# Tuning a minibinder against a lipocalin-like domain-containing protein

The target is a lipocalin-like domain-containing protein from Ornithobacterium: MKKVLLLMLSVAFFASCSPTQNAAKQSAKDFRGDWTLTSVTPREAGIQITSLFNQAPQSCFVGSSWHLVANNNSGNYIFNNVSCSSEPNKINWHMTNENGVNYFWFKRIAAGEKAKNVLTGYKLKVENISDYQAHLSQEVPVGNQKTIIDYYFTKTSK

The starting minibinder is: MDIIIRKGNTIYVLVQLSDGRYAIYSFTAKPGSEEEKEFIEYVKNNPDKEDSRYKLLGDFPAEKF

Co-folded model of the target and the binder:
């Protein structure tokens, strides 16, 4: 009696990630780690930033320490200005890629709040990133015109 | 996000409305004047209230995460 070895061809369903999902995932690896927000500067003259991210003055954010964890999209930032709250600001973050342009998104998570229940956040365009610096920008509509705020992060050594 | 933009004698203030949208108001005043200060203070304290002195230019949604 010949045992017929039935070679069951299991069709492995390879879920093909889109090019934009792959670019965003790769970009998230570049952002992981520790950064200092060294500069927040309006691109045009005559612009005064009185608060950022609906939270605190620009002077609190300049010099702030950002910790980004890629594997679970978690992190925090801490204000280092003595005039500002020293409590860590818990965040969730992620990357998107839209027409070849990477965007860094973050949202604050209040104590006792679930990240999935926070539906809005902040979107920053990635202008450039290296092992030492990240240049992000925020486009702010002003009537039928736009203004741009530039953010420079410096990678913390080690 | 609260942003003040000064272009000549036109002052723009971006503020967040109570429903989460952002609004942009404008007013013509000399930079540094008491009229400018009153404009900025009023809009920041009353973002949802229209006032005939101050022009609402428009509104836009918060970014959806």
């Amino acid at each position: 009696m010949k045992k017929v070895l039935l070679l069951m061809l299991s069709v492995a369903f390879f879920a093909s990630c889109s090019p934009t999902q792959n670019a965003a995932k790769q970009s998230a690896k570049d952002f992981r780690g520790d950064w200092t927000l060294t500069s927040v500067t309006p691109r045009e003259a005559g612009i005064q930033i009185t608060s950022l991210f609906n939270q605190a003055p620009q002077s609190c954010f300049v010099g702030s320490s950002w910790h980004l964890v890629a594997n679970n999209n978690s992190g925090n930032y801490i204000f280092n200005n003595v005039s500002c709250s020293s409590e860590p600001n818990k965040i969730n973050w992620h990357m998107t890629n839209e027409n070849g342009v990477n965007y860094f998104w973050f949202k604050r998570i209040a104590a006792g709040e679930k990240a999935k229940n926070v539906l809005t956040g902040y979107k920053l365009k990635v202008e450039n990133i290296s092992d030492y610096q990240a240049h992000l920008s925020q486009e702010v509509p002003v009537g039928n015109q736009k203004t741009i705020i530039d953010y420079y992060f410096t990678k913390t050594s080690k | 996000m609260d942003i003040i933009i000064r272009k000549g004698n036109t002052i723009y203030v971006l503020v967040q409305l109570s429903d989460g949208r952002y609004a942009i108001y404008s007013f013509t005043a000399k930079p540094g004047s008491e009229e400018e200060k009153e404009f900025i203070e009023y809009v920041k304290n009353n973002p949802d209230k229209e006032d005939s002195r101050y022009k609402l230019l428009g509104d836009f949604p918060a970014e959806k995460f």

Every structure here is modelled and every binding outcome is a prediction drawn from those models, so nothing has been measured.

## The first two strands and the tail

Trial 1 makes I4V+L14I in the starting design, our first baseline. On the binder's first strand, I4 rests against target T50, while L14, on the second, only grazes target V140 and P141. Versus the baseline, I4V+L14I is predicted to bind better, and both mutations are kept. V4 touches target T50 and S51 and forms backbone-to-backbone hydrogen bonds with them, and I14 settles against target P141. Valine and isoleucine both suit strands, and the smaller valine may let the backbones pair more closely, but neither mutation can be credited alone.

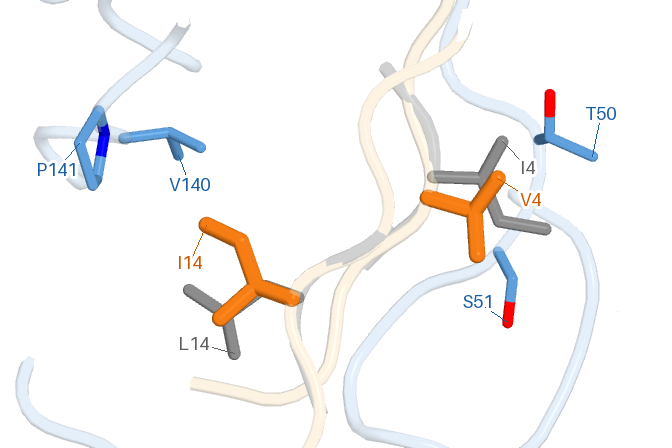
I4V+L14I near target T50, S51, V140 and P141, with the old binder laid onto the new pose, old side chains gray, new ones orange and target residues blue. These views use one predicted model apiece and draw its polar contacts as dashes; some don't hold up in repeat predictions, and the text doesn't count them.

Trial 2 tries I3F+K64L. Binder I3 lies against target L52 and V140, and K64, in the binder's tail, brushes target W105 and L119. With the pair introduced, predicted affinity falls, so the baseline stands. F3 reaches target Q138 and I149 as well, but its neighbours V4 and I5 lose their packing with target T50 and I49, respectively. L64 stays peripheral. The ring may unsettle the strand, although the tail mutation could also contribute.

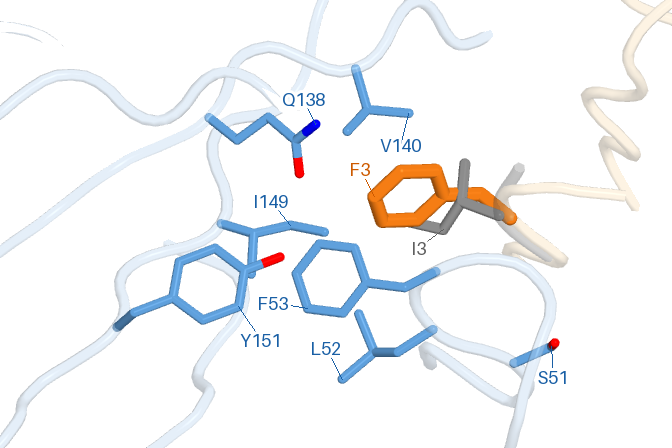
I3F among target residues including L52, Q138, V140 and I149.

Trial 3, I14F, enlarges the isoleucine that meets target P141. Following this mutation, the target is expected to be bound far worse than by the baseline, and I14 stays. F14 touches both target V140 and P141, yet binder M1, I3 and I5 lose contact with target P141, L52 and I49, respectively. A bulky ring here probably disturbs the fit of the first strand, so a local gain can cost more elsewhere.

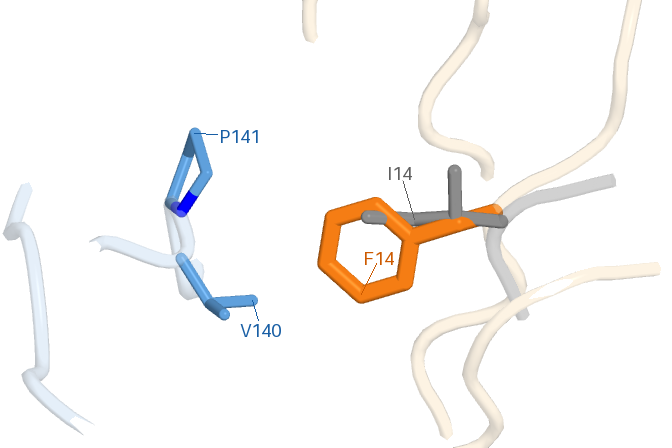
I14F beside target V140 and P141.

Trial 4 is Q16V+E63S. Binder Q16 skims target T120, while E63 leans on target W105 and K123 and forms a salt bridge with that lysine. Versus the baseline, the double mutant is predicted to bind worse and is dropped. V16 has no lasting target contact, and S63 keeps only target W105. Losing the charge pair is a plausible cause, though it cannot be separated from losing the glutamine.

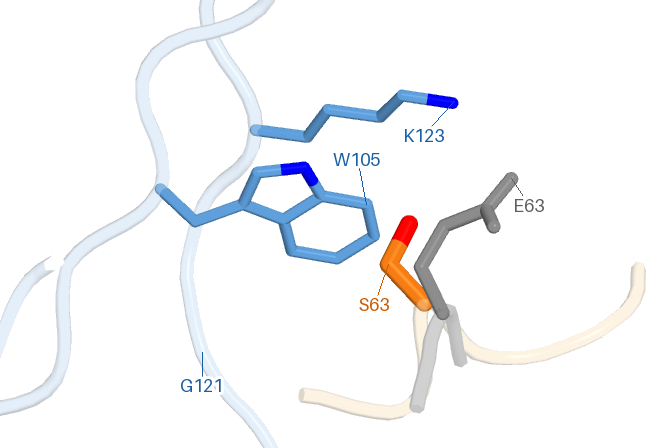
E63S with target W105, G121 and K123.

## Around target V140 to G143

Trial 5 makes I24Q on the binder's third strand, where the isoleucine sits against target P141. With I24Q introduced, predicted affinity rises, and the mutation joins the baseline. Q24 hydrogen-bonds to the backbone of target P141 and G143. Even a stretch with nonpolar side chains offers polar backbone groups, and the amide probably helps by satisfying them, which isoleucine cannot do.

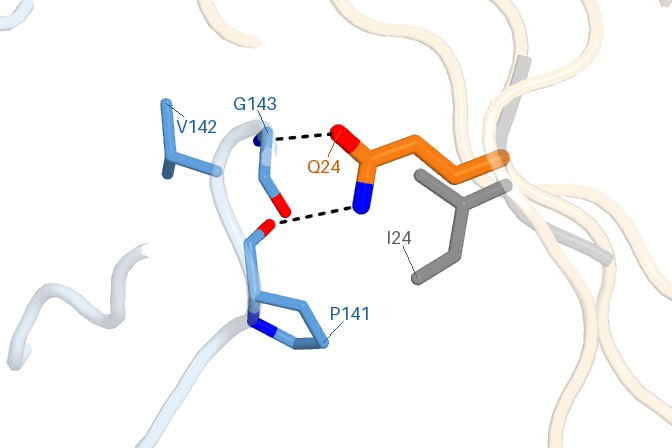
I24Q next to target P141, V142 and G143.

Trial 6 tests I5Y+Y12V. Binder I5 contacts target I47 and V140, and Y12 lies over target V142 and G143. Following these mutations, the target is expected to be bound far worse, and neither is kept. The model finds no reliable placement for the binder, so there are no new contacts to interpret. Crowding at position 5 and lost coverage at position 12 are both possible, but remain guesses.

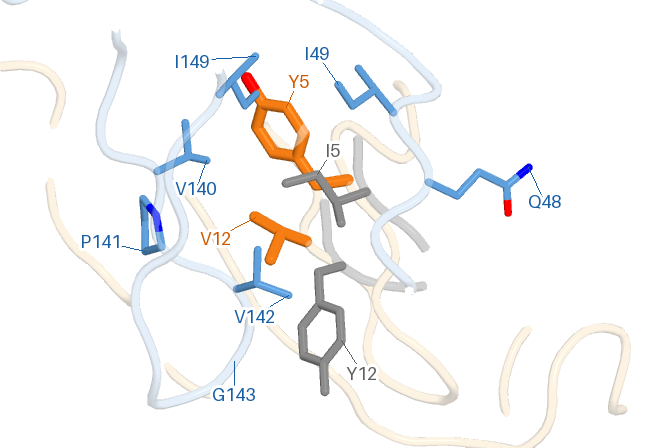
I5Y+Y12V with target residues including Q48, I49, V140 and V142.

Trial 7 changes only binder position 5, with I5L replacing the isoleucine that touches target I47 and V140. Versus the baseline, I5L is predicted to bind about equally well, and I5 is retained. Leucine keeps target I47 and trades V140 for V142. The site seems to tolerate a different branching pattern when size and hydrophobicity are preserved.

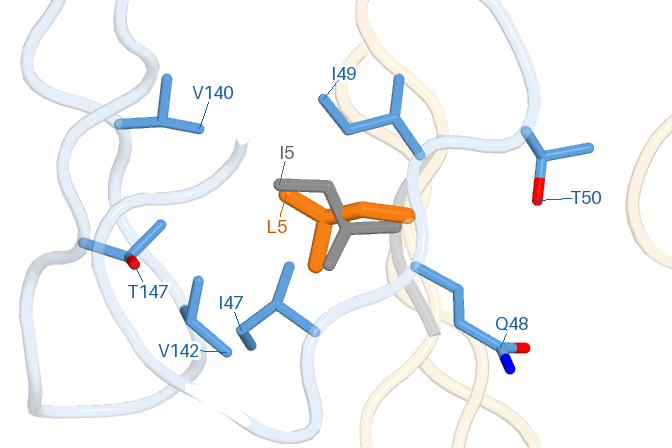
I5L among target residues including I47, V140 and V142.

Trial 8, Q24W, replaces the glutamine bonded to the backbone of target P141 and G143. With tryptophan introduced, predicted affinity falls sharply, so Q24 stays. W24 presses against target P141 but makes neither hydrogen bond. Isoleucine and tryptophan both offer packing here and both trail glutamine, which supports the idea that the polar contacts matter.

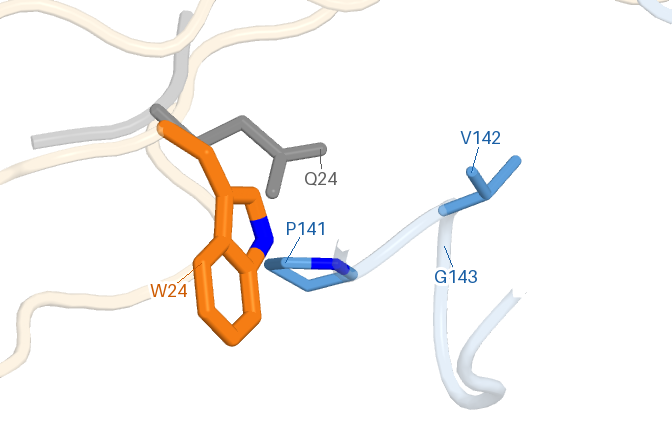
Q24W next to target P141, V142 and G143.

## The paired strand and its surroundings

Trial 9 is D2V+F60D. Binder D2 pairs its backbone with target F53 and N54 and hydrogen-bonds to target Y122, while F60, on the fourth strand, rests on target P141. Following D2V+F60D, the target is expected to be bound far worse, and the pair is discarded. V2 preserves the backbone pairing but merely touches target Y122, and D60 has no stable partner. Losing the hydrogen bond, the ring against proline, or both could explain the drop.

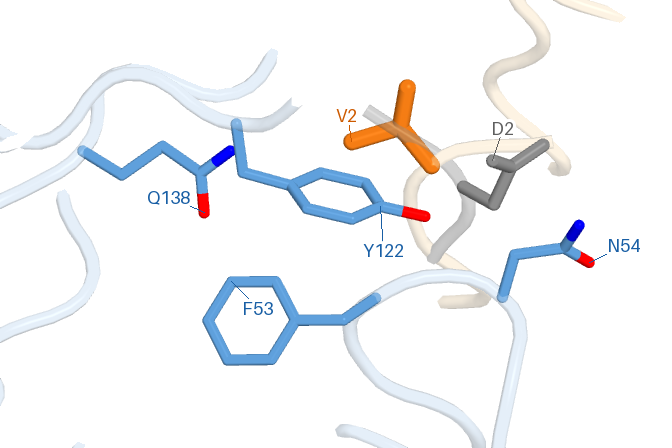
D2V near target F53, N54, Y122 and Q138.

Trial 10 makes V4K, at the valine that touches target T50 and S51 and pairs with their backbone. Versus the baseline, V4K is predicted to bind far worse, and V4 remains. K4 still hydrogen-bonds to target T50 but loses the packing there, along with the backbone pairing to target S51. A compact, beta-branched side chain probably supports this junction better than a long, flexible, charged one.

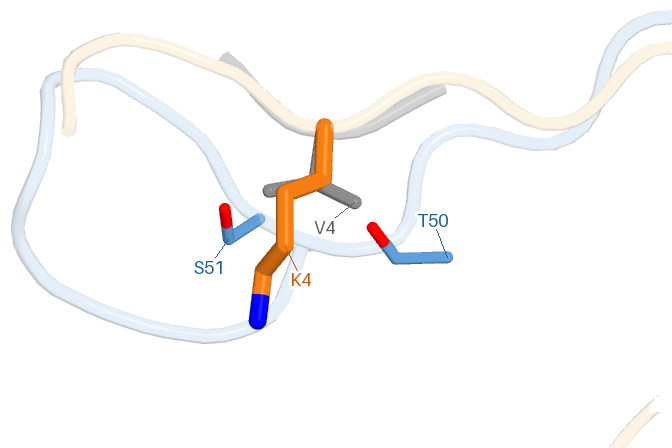
V4K beside target T50 and S51.

Trial 11, Y12Q, replaces the second-strand ring that covers target V142 and G143. With Y12Q introduced, predicted affinity drops steeply, and the baseline is unchanged. Q12 hardly reaches target V142, and the binder shifts: D2 now pairs with target T50 instead of F53 and N54, and V4 pairs with target Q48. The tyrosine thus appears to help hold the first strand in register, meaning aligned with a particular set of backbone partners.

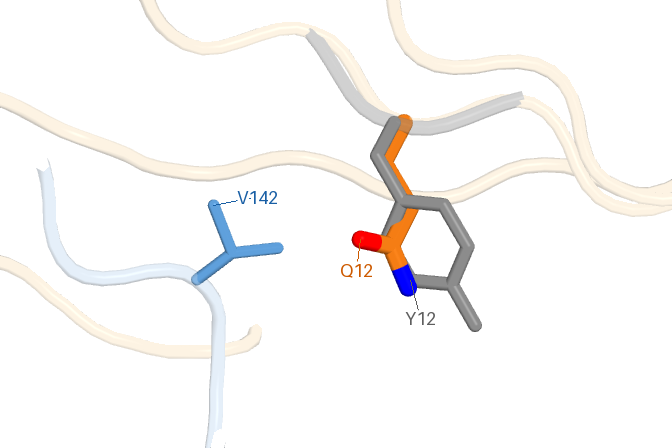
Y12Q near target V142, with the old binder laid onto the new pose.

## The tail and the pocket at target W105

Trial 12 makes F65V at the binder's last residue. F65 nestles among target N92, W93, H94, W105, F106, K107 and T120, and its backbone bonds to that of target L119. Following F65V, the target is expected to be bound worse, so the mutation is set aside. Valine touches only target W105, K107 and G121, and the backbone bond is gone. It is probably too short to fill the pocket.

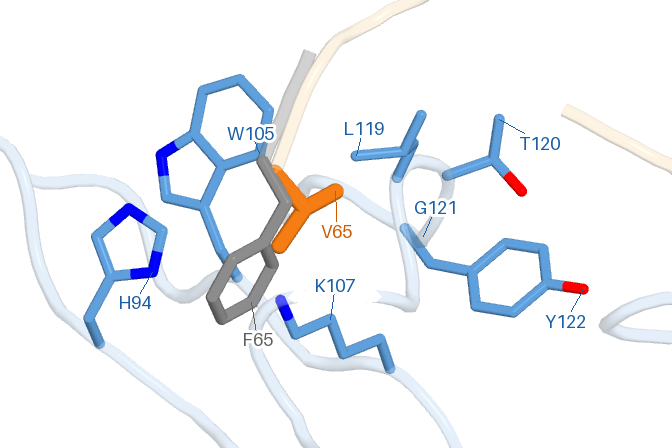
F65V with target residues including H94, W105, K107 and L119.

Trial 13 combines F60S+F65Y, changing the binder ring on target P141 and the one in the pocket. Versus the baseline, the combination is predicted to bind far worse and is not kept. Y65 retains the pocket contacts and adds hydrogen bonds to target N92, W93 and H94, whereas S60 scarcely meets target P141. Both trials that remove F60 fare very poorly, which casts suspicion on that loss. Neither isolates it, however, and burying a tyrosine hydroxyl may carry its own cost.

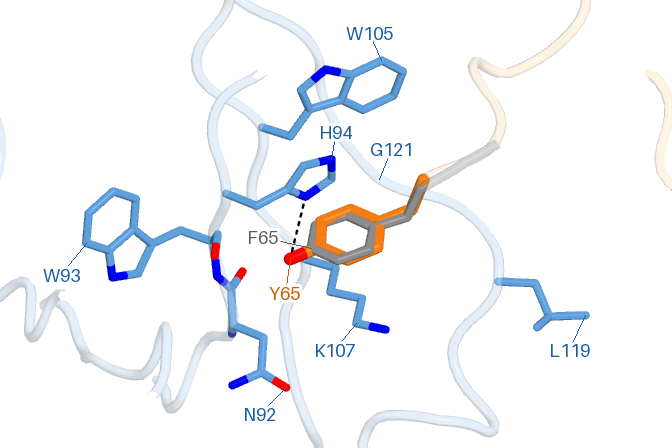
F65Y with target residues including N92, W93, H94 and W105.

Trial 14, F65H, swaps the phenylalanine in that same pocket for a smaller, more polar ring. With histidine introduced, predicted affinity falls, and F65 stays. Of the pocket contacts, H65 holds only target W105 and K107, and a new hydrogen bond from binder Q16 to target T120 does not make up the difference. Aromatic character alone seems insufficient without the size and hydrophobicity of phenylalanine.

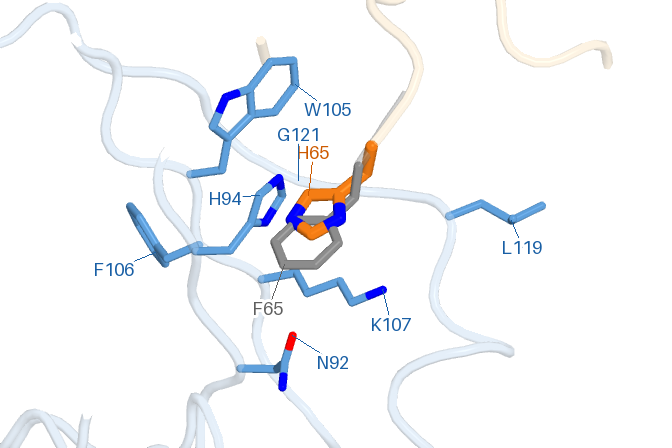
F65H with target residues including H94, W105, F106 and K107.

Trial 15 is R6T+F65M. Binder R6 lies along target Q48 and pairs with its backbone, while F65 occupies the pocket. Following R6T+F65M, the target is expected to be bound worse, and the baseline holds. T6 keeps the backbone pairing but loses the packing. M65 preserves much of the pocket fit, including the bond to target L119, but misses target N92 and W93. A flexible chain may be an imperfect substitute for the ring, though either mutation could be responsible.

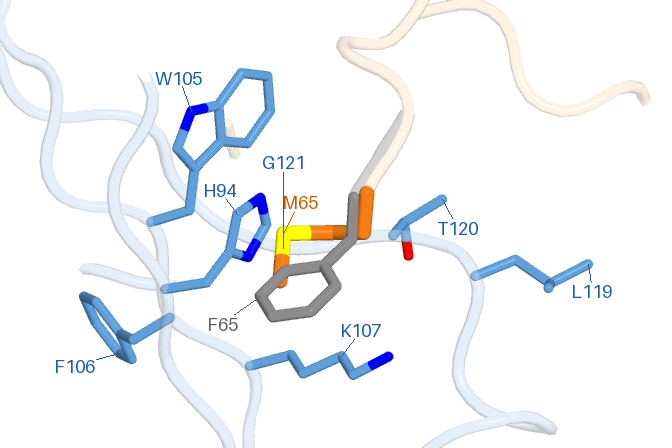
F65M with target residues including H94, W105, F106 and T120.

Trial 16 makes K64P, at the tail lysine that only brushes target W105 and L119. Versus the baseline, K64P is predicted to bind better and is carried forward. P64 itself just grazes target W105. Elsewhere, binder Q16 gains packing and a hydrogen bond with target T120, although E63 approaches the like charge of target E98 and F65 loses target N92. These mixed changes do not clearly explain the gain. Proline restricts the backbone, so it may hold the tail in a shape suited to binding.

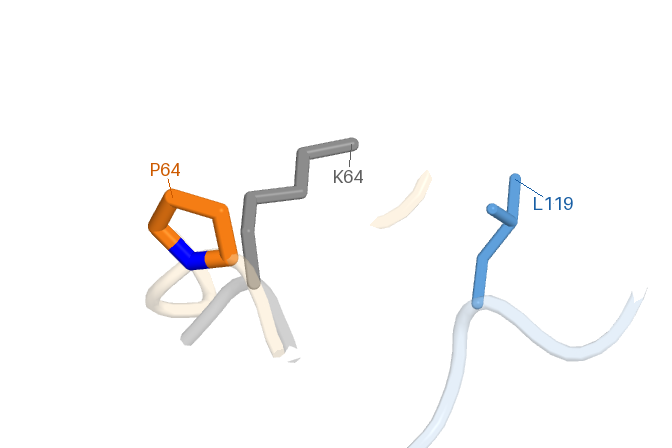
K64P near target L119.

## Across the binder's sheet

Trial 17 repeats I5L on the new baseline, where I5 still meets target I47 and V140. With leucine introduced, predicted affinity holds roughly steady, and I5 again remains. L5 touches target I47 and V142, as it did before, reinforcing the inference that either isomer fits this hydrophobic patch.

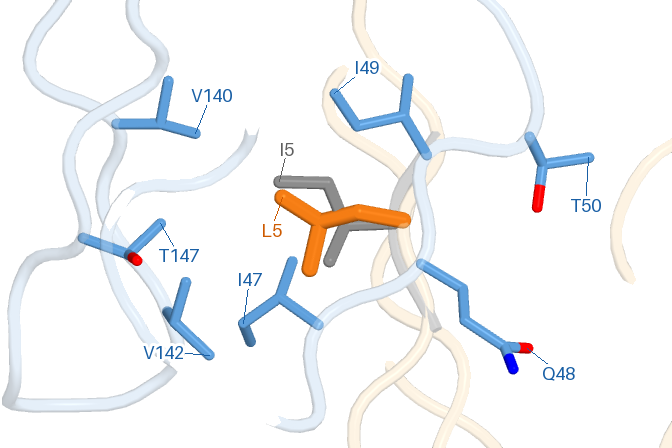
I5L with target residues including I47, Q48, V140 and V142.

Trial 18 makes Y22L on the third strand, where the tyrosine has only a glancing contact with target G121. Following Y22L, the target is expected to be bound far worse, so Y22 is retained. L22 has no persistent target contact, binder Q16 loses its hold on target T120, and M1 leaves target P141. The tyrosine's own contact is too slight to explain so large a loss. It may instead support neighbouring side chains or the binder's fold.

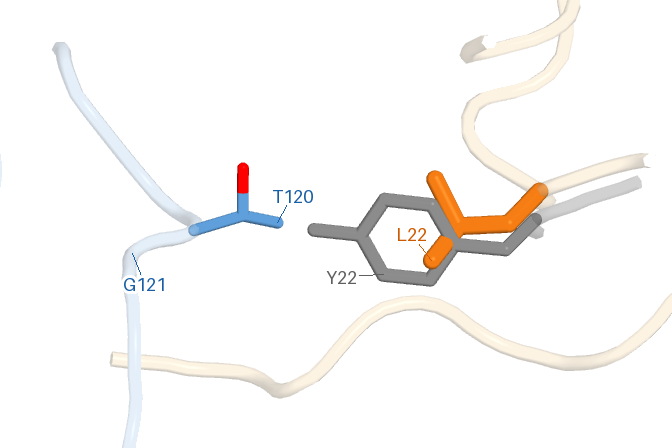
Y22L near target T120 and G121.

## What this target wants from a binder

The best design carries I4V+L14I+I24Q+K64P and is predicted to bind far better than the start, with a confidently modelled interface. Its sequence is: MDIVIRKGNTIYVIVQLSDGRYAQYSFTAKPGSEEEKEFIEYVKNNPDKEDSRYKLLGDFPAEPF

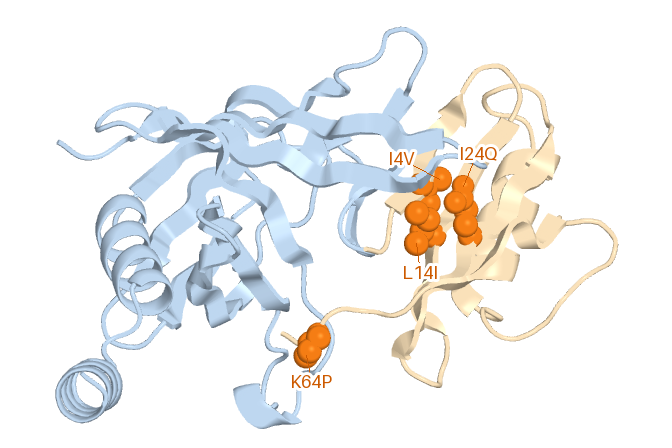
The whole final complex, with the target pale blue, the binder pale orange and side chains that differ from the start as orange spheres.

The predictions favor a binder whose backbone at positions 2, 4 and 6 pairs with the target stretch from Q48 to N54. Along that binder strand, they favor a compact valine at 4 and medium aliphatic side chains beside it, with isoleucine at 3 and either isoleucine or leucine at 5. Around target P141 to G143, they favor tyrosine at binder position 12, isoleucine at 14 and a glutamine at 24 that can bond to the target backbone. Phenylalanine at 60 probably belongs in this group, although it is never changed alone.

In the binder's tail, the preferred arrangement is proline at 64 followed by phenylalanine in the pocket around target W105, probably helped by an acidic residue at 63 facing target K123. Binder Y22 is worth preserving despite its slight contact.

The predictions argue against lysine at binder position 4, bulky rings at 14 or 24, removing the rings at 12 or 22, and smaller side chains at 65. They also caution against judging a mutation by its own new contacts, because several designs gain contacts locally while their overall predicted binding weakens.